# Mutating a nanobody against a bS18 acetyltransferase

The target is [ribosomal protein bS18]-alanine N-acetyltransferase from a Clostridiales bacterium.

Target sequence: MIIREWKIADNEVIEALERECFKTPWTREMLDGSFTLNNFAGFIADENGSVAGYIGVIYDEWDGEILNVAVRESERKKGYGKALMQTALDFLKEKGKENVFLEVRRGNIVAQNLYFSLGFTKIGERKKYYENTEDAFVLGKKLR

Starting nanobody, numbered sequentially rather than by an antibody scheme: EVQLVESGGGLVQAGGSLRLSCVASGITISGNLMAWYRQPPGNERDWVATIRFEYIRYADSVKGRFTVSRDNAKNTLYLQMNSLEPEDTATYYCWDISDKIWGQGTLVTVSS

Folding the sequences together gives this model.
């Protein structure tokens, strides 16, 4: 397993993984558009030339946000999710960020447990509305 | 239909003020991570400000001049822009990061 930089050429595979992993996936246009932002970074878990998972972050001058972290279903429980998260956390820490935040669906207990094991704590909730079919927890972690 | 619609852009002289609005429909933005970005002509989209709950952050280039606020009853995000400079000229975008929705943008032109 190698963690490498997410490049625009990866977006075809990542679009497919987004549809596999999320109810409201990023569109191809949005994935490509991330590379026009001055504050986006992404990382890929590469298994022998195959994308096993990915993580995207945005950050401002103070804090970071983990946008999505996903692992291909067939590659789960092999430590890729933790490795991707640790890479993103290390990146944000090297950038001098104070906090990192993320949202996780109330029903996604597996992801919640991973985030708690990495030192995240619940700081709030976002309530379900209209096309948002499930509440989400907002989790945070101090980096310094 | 789920959408964010920005308004309030226009032409203003340096030193002037504008207030941008971002009205959400089909979703609730209360509690969402919301941001303002701007895209100067021929450039990347630059982060301007972020708001979630009471956490509000500004880019150094706009701190003290721009204020973000949210009116949950109107499902609307605002950007009050004061002491505008020609370098503030850009298309301003509202982004609901939580629900992955961008607005269409509103053009702000600051003349010297």
């Amino acid at each position: 397993m190698i963690i490498r930089e997410w490049k625009i050429a990866d977006n075809e595979v990542i679009e497919a993984l987004e549809r596999e992993c999320f109810k409201t996936p990023w569109t191809r246009e949005m994935l490509d558009g991330s590379f026009t932002l001055n504050n986006f970074a992404g990382f890929i878990a590469d298994e022998n030339g195959s994308v096993a998972g990915y993580i995207g972050v945005i950050y401002d001058e103070w804090d970071g946000e983990i946008l999505n972290v996903a692992v291909r279903e067939s590659e789960r429980k092999k430590g890729y999710g933790k490795a991707l998260m640790q890479t993103a956390l290390d990146f944000l820490k090297e950038k001098g960020k104070e906090n990192v935040f993320l949202e996780v669906r109330r029903g996604n207990i597996v992801a919640q447990n991973l985030y708690f094991s990495l030192g995240f704590t619940k700081i709030g909730e976002r309530k379900k509305y209209y096309e948002n079919t499930e509440d989400a927890f907002v989790l945070g972690k101090k980096l310094r | 239909e789920v959408q964010l619609v920005e308004s309030g852009g226009g032409l203003v002289q340096a030193g002037g003020s504008l207030r941008l609005s971002c009205v959400a429909s089909g979703i609730t933005i209360s509690g969402n991570l919301m941001a303002w970005y701007r895209q100067p002509p021929g450039n990347e989209r630059d982060w301007v400000a972020t708001i979630r709950f009471e956490y509000i952050r500004y880019a150094d280039s706009v701190k003290g001049r721009f204020t973000v606020s949210r009116d949950n009853a109107k499902n609307t995000l605002y950007l009050q822009m004061n002491s505008l400079e020609p370098e503030d000229t850009a298309t301003y975008y509202c982004w609901d990061i939580s629900d992955k929705i961008w607005g269409q943008g509103t053009l702000v032109t600051v003349s010297s």

All structures and binding effects described here are computed predictions, not measurements.

Trial 1. With Phe53→Tyr/Tyr55→Arg, both in CDR2, the modelled complex seems about as tightly bound as the starting one. Phe53 rests against target Gly124 and Val138, whereas tyrosine hydrogen-bonds to the backbone of target Glu125. Arg55 turns a marginal contact into a salt bridge with target Asp63 and packing on target Phe101. The gains may simply offset the lost packing, and neither mutation is kept.

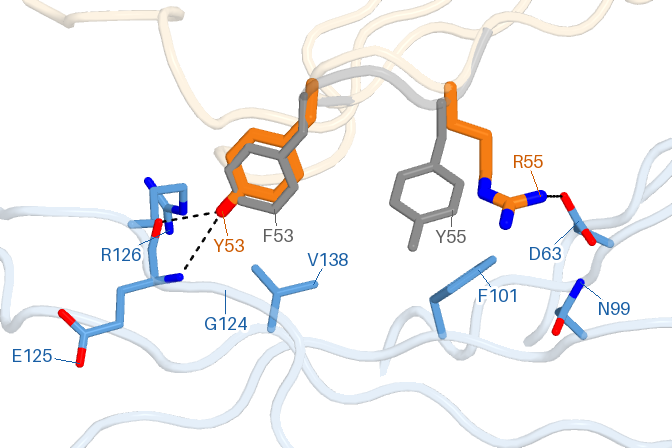
Phe53→Tyr/Tyr55→Arg near target Asp63, Phe101, Glu125 and Val138, with old side chains gray, new ones orange and target residues blue. In every panel, a dashed line is a polar contact in that particular model; the discussion ignores those that don't recur across predictions.

Trial 2. The sequence containing Thr50→Arg/Ser98→Asp is predicted to bind far more loosely and is dropped. Thr50, in CDR2, only grazes target Asp60, while Ser98, in CDR3, hydrogen-bonds to target Glu103 and lies against target Arg126. The mutant cannot be placed reliably, so its contacts are unknown. An acid beside a glutamate is a plausible liability, but so is arginine's bulk.

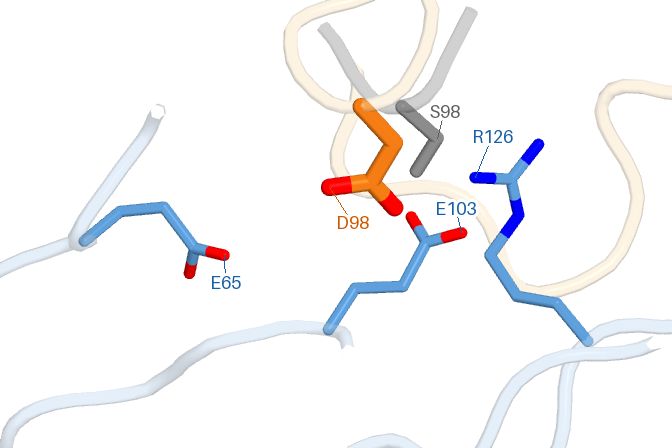
Ser98→Asp with target Glu65, Glu103 and Arg126.

Trial 3. Relative to the running best, Gly31→Asp/Ile56→Pro is expected to bind better, and both mutations are carried forward. In CDR1, Asp31 settles against target Arg126, which glycine hardly reached. A negative side chain should suit that positive neighbour, although no salt bridge appears. Position 56, in CDR2, makes no lasting contact as either residue, but proline could contribute by restraining the backbone.

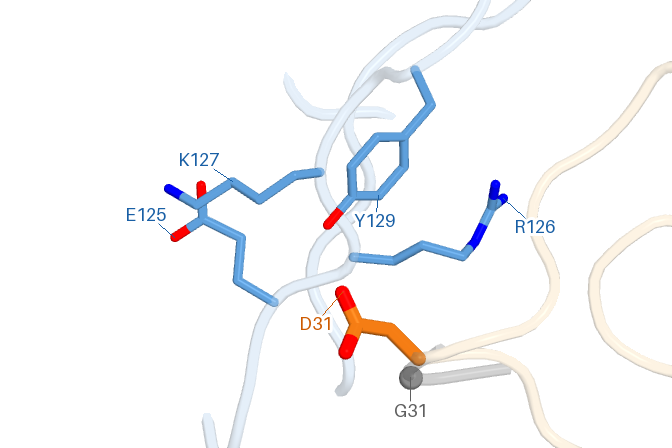
Gly31→Asp with target Glu125, Arg126, Lys127 and Tyr129.

Trial 4. With Gly26→Asp/Ser98→Ala, the predicted complex seems more loosely bound, so the running best stands. Alanine lacks the hydroxyl that bonds to target Glu103, and it only brushes target Arg126. Position 26, in CDR1, gives up just a faint contact with target Tyr130, making the missing hydroxyl the likelier cause.

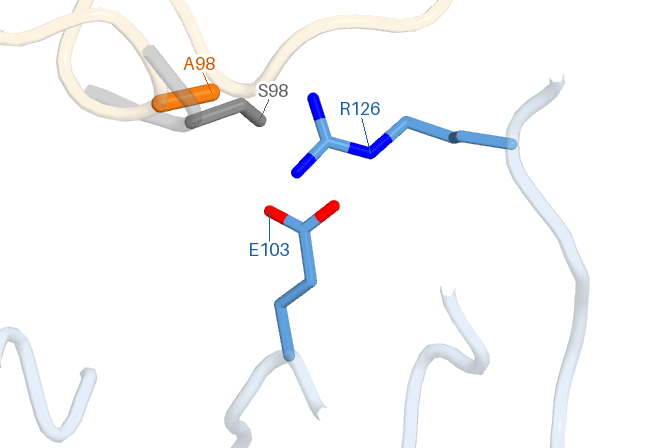
Ser98→Ala with target Glu103 and Arg126.

Trial 5. The sequence containing Gly26→Val/Ser98→Asp is computed to bind far more loosely and is set aside. Val26, like glycine, skims target Tyr130. Asp98 forms a salt bridge with target Arg126, but loses serine's hydrogen bond and brings negative charge close to target Glu65 and Glu103. Repulsion probably outweighs the bridge: a charge has to suit its whole neighbourhood.

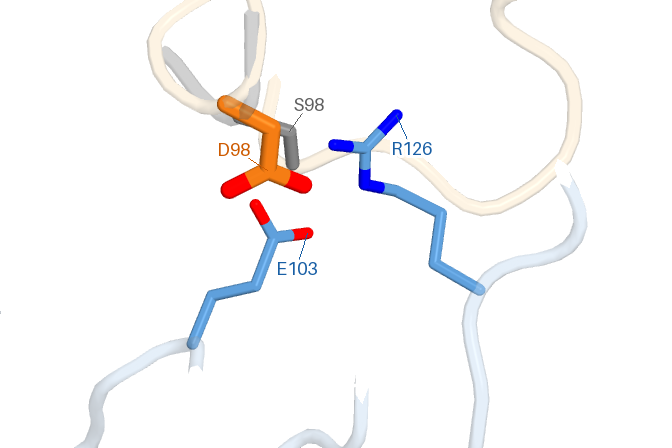
Ser98→Asp with target Glu103 and Arg126.

Trial 6. Relative to the running best, Asp31→Ala/Leu33→Arg is predicted to bind worse and is not kept. In CDR1, Leu33 lies against target Glu65, and arginine there forms salt bridges with both target Glu65 and Glu103. Ala31 still touches target Arg126. These contacts do not explain the decline; losing Asp31's charge or burying a large charged group may cost more than the bridges return.

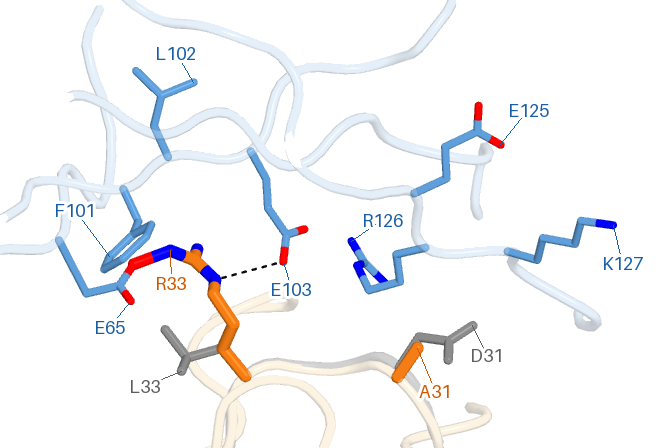
Asp31→Ala/Leu33→Arg with target Glu65, Glu103 and Arg126.

Trial 7. With Ser30→Lys/Lys100→Tyr, the modelled complex seems more tightly bound, and this becomes the running best. In CDR3, Tyr100 keeps lysine's contact with target Trp26, adds packing on target Met30, and hydrogen-bonds to that methionine's backbone and to target Ser34. A ring tipped with a hydroxyl appears to suit this partly greasy, partly polar patch. Binder position 30, in CDR1, has no stable contact before or after, though added positive charge could help near an acidic surface. Elsewhere, binder Arg57 gains a salt bridge with target Glu98.

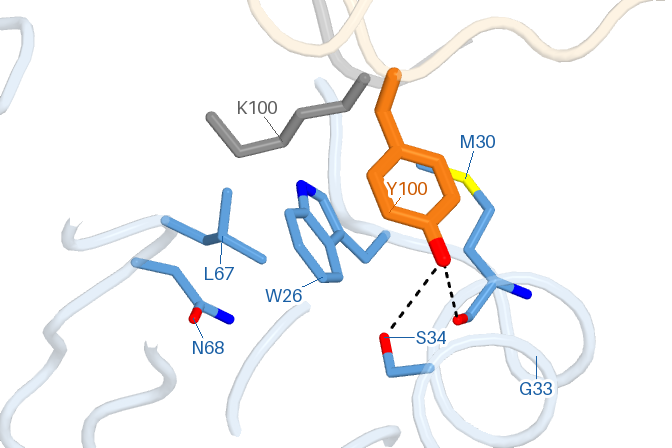
Lys100→Tyr with target Trp26, Met30 and Ser34.

Trial 8. The sequence containing Phe53→Gln/Tyr100→Gln is expected to bind more loosely and is discarded. Gln53 loses phenylalanine's hold on target Gly124 and Val138. Gln100 still meets target Trp26, but the contacts with target Met30 and Ser34 disappear. Flexible amides seem poor substitutes for these rings, though the cost cannot be divided between the two sites.

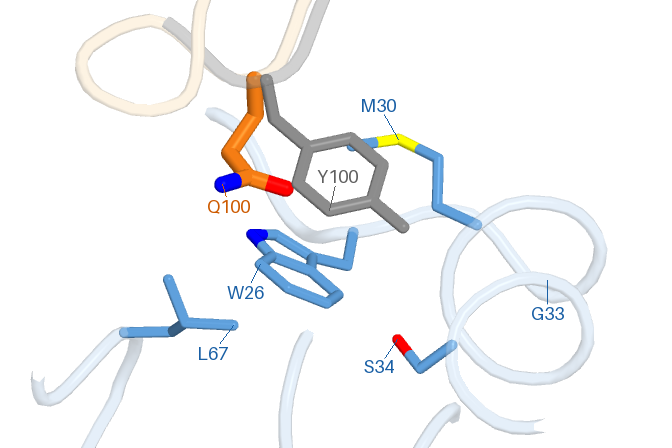
Tyr100→Gln with target Trp26, Met30 and Ser34.

Trial 9. Relative to the running best, Thr28→Ser/Asp31→Gly is predicted to bind far worse and is dropped. In CDR1, Ser28 rests on target Tyr130, which threonine only grazed, while Gly31 largely lets go of target Arg126. Binder Ile27 also loses contact with target Glu131. Two smaller residues may leave the loop too mobile, but the contacts alone hardly explain so large a fall.

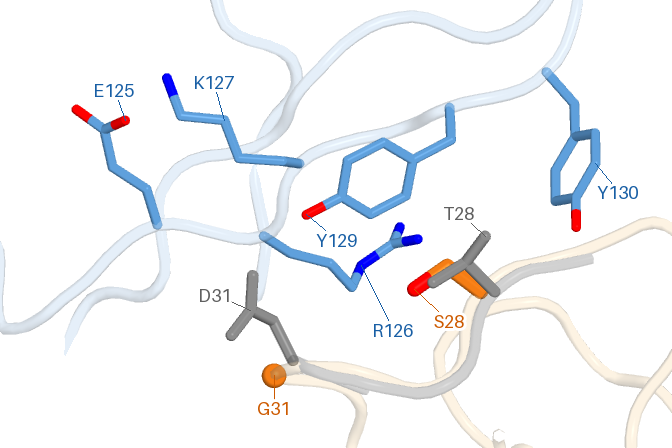
Thr28→Ser/Asp31→Gly with target Arg126, Tyr129 and Tyr130.

Trial 10. With Asp31→Gly/Tyr100→Lys, the computed complex seems more loosely bound, so neither reversion is kept. Gly31 again makes little contact with target Arg126. Lys100 stays on target Trp26, but exchanges tyrosine's contacts with target Met30 and Ser34 for a hydrogen bond to the backbone of target Leu67. Each removal of Asp31 so far accompanies a decline, which suggests it matters.

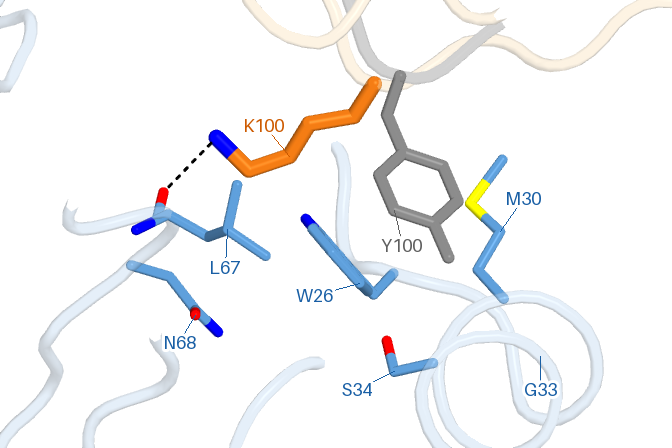
Tyr100→Lys with target Trp26, Met30, Ser34 and Leu67.

Trial 11. The sequence containing Ile27→His/Trp95→Leu is predicted to bind far more loosely and is set aside. In the running best, Ile27 of CDR1 touches target Glu131, and Trp95 of CDR3 covers the hydrophobic target residues Leu37 and Ile58. No dependable arrangement emerges for the mutant complex. Leucine may be too small to replace the indole ring, although His27 could share the blame.

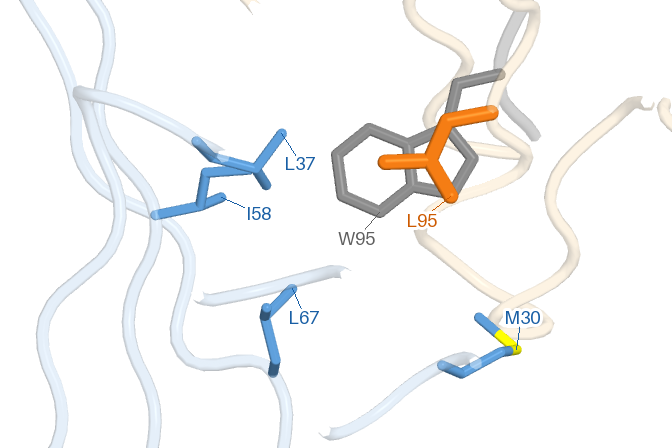
Trp95→Leu with target Met30, Leu37, Ile58 and Leu67.

Trial 12. Relative to the running best, Gly26→Val/Ser98→Asn is expected to bind about the same and is not adopted. Val26 makes no lasting contact where glycine made only faint ones. Asn98 hydrogen-bonds to target Arg126 in place of target Glu103, while still lying against the arginine. Position 98 therefore seems to tolerate another compact, neutral, polar side chain.

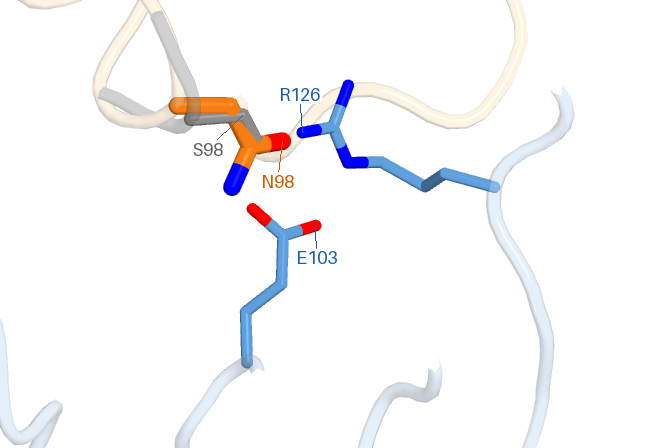
Ser98→Asn with target Glu103 and Arg126.

Trial 13. With Leu33→Ala/Asp99→Asn, the predicted complex seems more tightly bound, giving a new running best. The mutated residues' own contacts do not explain this: Ala33 no longer reaches target Glu65, and Asn99, in CDR3, gives up salt bridges with target Arg126 and Lys128. However, binder Ile97 now meets target Glu65, binder Tyr58 gains a backbone hydrogen bond to target Trp62, and binder Tyr100 bonds to the backbone of target Ser34. Less bulk and less negative charge may let the nanobody seat itself better.

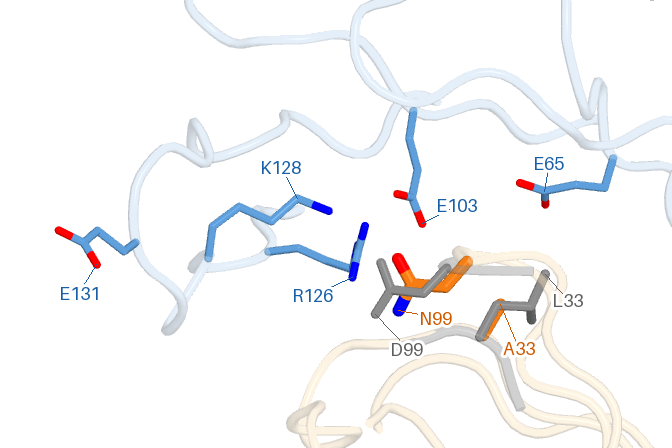
Leu33→Ala/Asp99→Asn with target Glu65, Arg126 and Lys128.

Trial 14. The sequence containing Lys30→Met/Ser98→Lys is computed to bind more loosely and is discarded. Binder position 30 still has no stable partner. Lys98 trades serine's hydrogen bond for a salt bridge with target Glu65 and bonds to the backbone of target Ile66 and Leu67. Meanwhile, binder Thr28, Asp31 and Ile97 lose packing, so the long side chain may displace its neighbours. Removing Lys30's charge could also hurt.

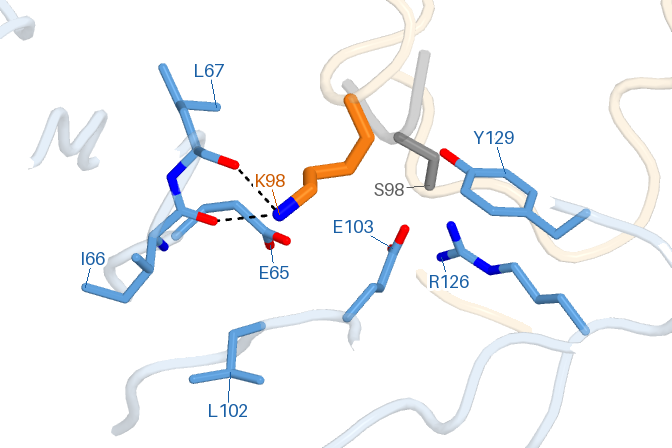
Ser98→Lys with target Glu65, Ile66, Leu67 and Glu103.

Trial 15. Relative to the running best, Thr28→Ala/Arg57→Ser is predicted to bind far worse and is dropped. Ala28 preserves threonine's contact with target Tyr129. Arg57, in CDR2, lies against target Trp62 and forms salt bridges with target Asp63 and Glu98, whereas serine merely brushes target Asp60. Losing arginine's reach and charge is the likelier cause, though Thr28 was also replaced in the large decline of trial 9.

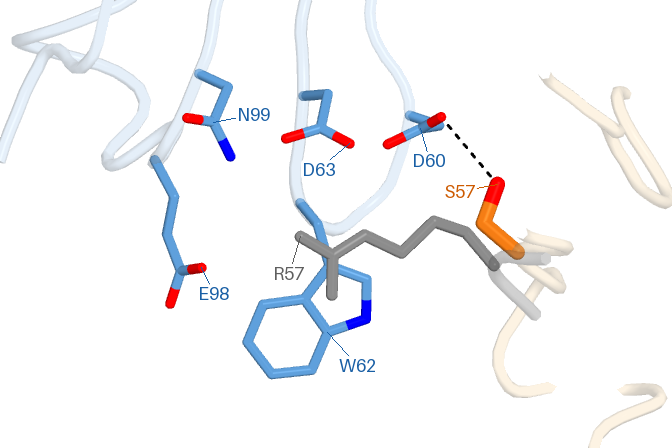
Arg57→Ser with target Asp60, Trp62, Asp63 and Glu98.

Trial 16. With Pro56→Ile/Tyr100→Lys, the modelled complex seems about as tightly bound, and the running best stays. Position 56 still makes no lasting contact. Lys100 loses tyrosine's contacts with target Met30 and Ser34, but remains against target Trp26 and Leu67 and bonds to the leucine's backbone. Binder Tyr55 gains hydrogen bonds to target Asp63 and Asn99, which may compensate. Tyrosine at 100 thus looks replaceable here, a reason not to credit it alone for trial 7.

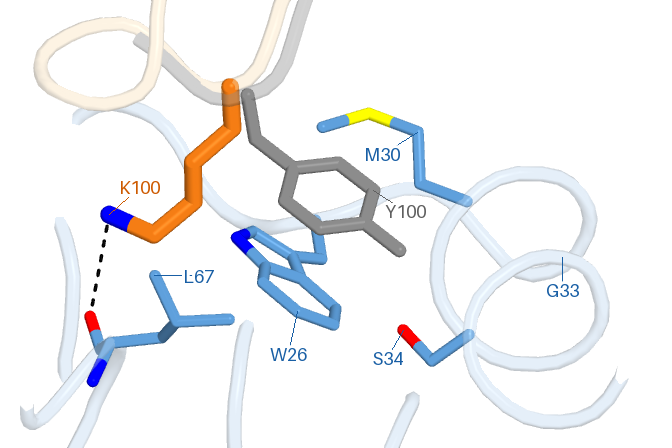
Tyr100→Lys with target Trp26, Met30, Ser34 and Leu67.

The overall best is the design from trial 13, carrying Ser30→Lys/Gly31→Asp/Leu33→Ala/Ile56→Pro/Asp99→Asn/Lys100→Tyr. It is predicted to bind far better than the starting nanobody, and its interface is modelled with confidence.

Final sequence: EVQLVESGGGLVQAGGSLRLSCVASGITIKDNAMAWYRQPPGNERDWVATIRFEYPRYADSVKGRFTVSRDNAKNTLYLQMNSLEPEDTATYYCWDISNYIWGQGTLVTVSS

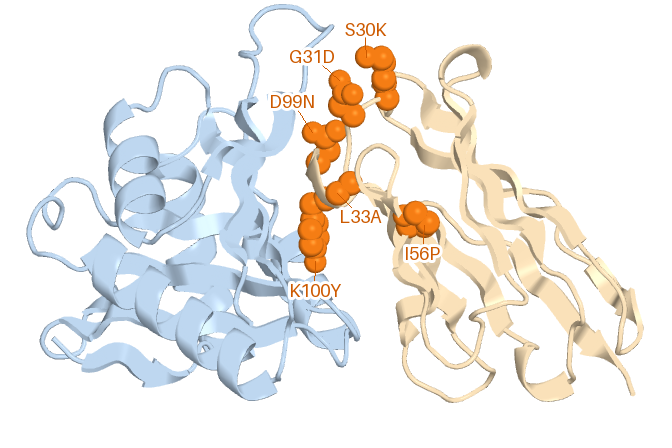
The whole final complex, with the target pale blue, the binder pale orange and side chains that differ from the start as orange spheres.

Against this target, the predictions favor a long, positive side chain at binder position 57, facing target Asp63 and Glu98, and aspartate at 31, beside target Arg126. At 98 they favor a compact, neutral residue that can hydrogen-bond, such as serine or asparagine. Aromatic rings appear to suit position 95 on target Ile58, position 53 on target Val138, and position 100 on target Trp26 and Met30, although lysine can also serve at 100. The binder's framework contributes untested contacts too: Tyr37, Glu44 to Trp47, and Trp102 meet the target loops around Asn38 and Glu61.

The predictions also favor alanine at 33 together with asparagine at 99. They argue against aspartate at 98 most consistently, and also against alanine or lysine there, arginine at 33, and smaller residues at 28, 31, 57 or 95. Because the mutations come in pairs, each single-position preference is an inference. An added salt bridge is not enough to improve predicted binding; the side chain's size and the surrounding charges seem to matter as well.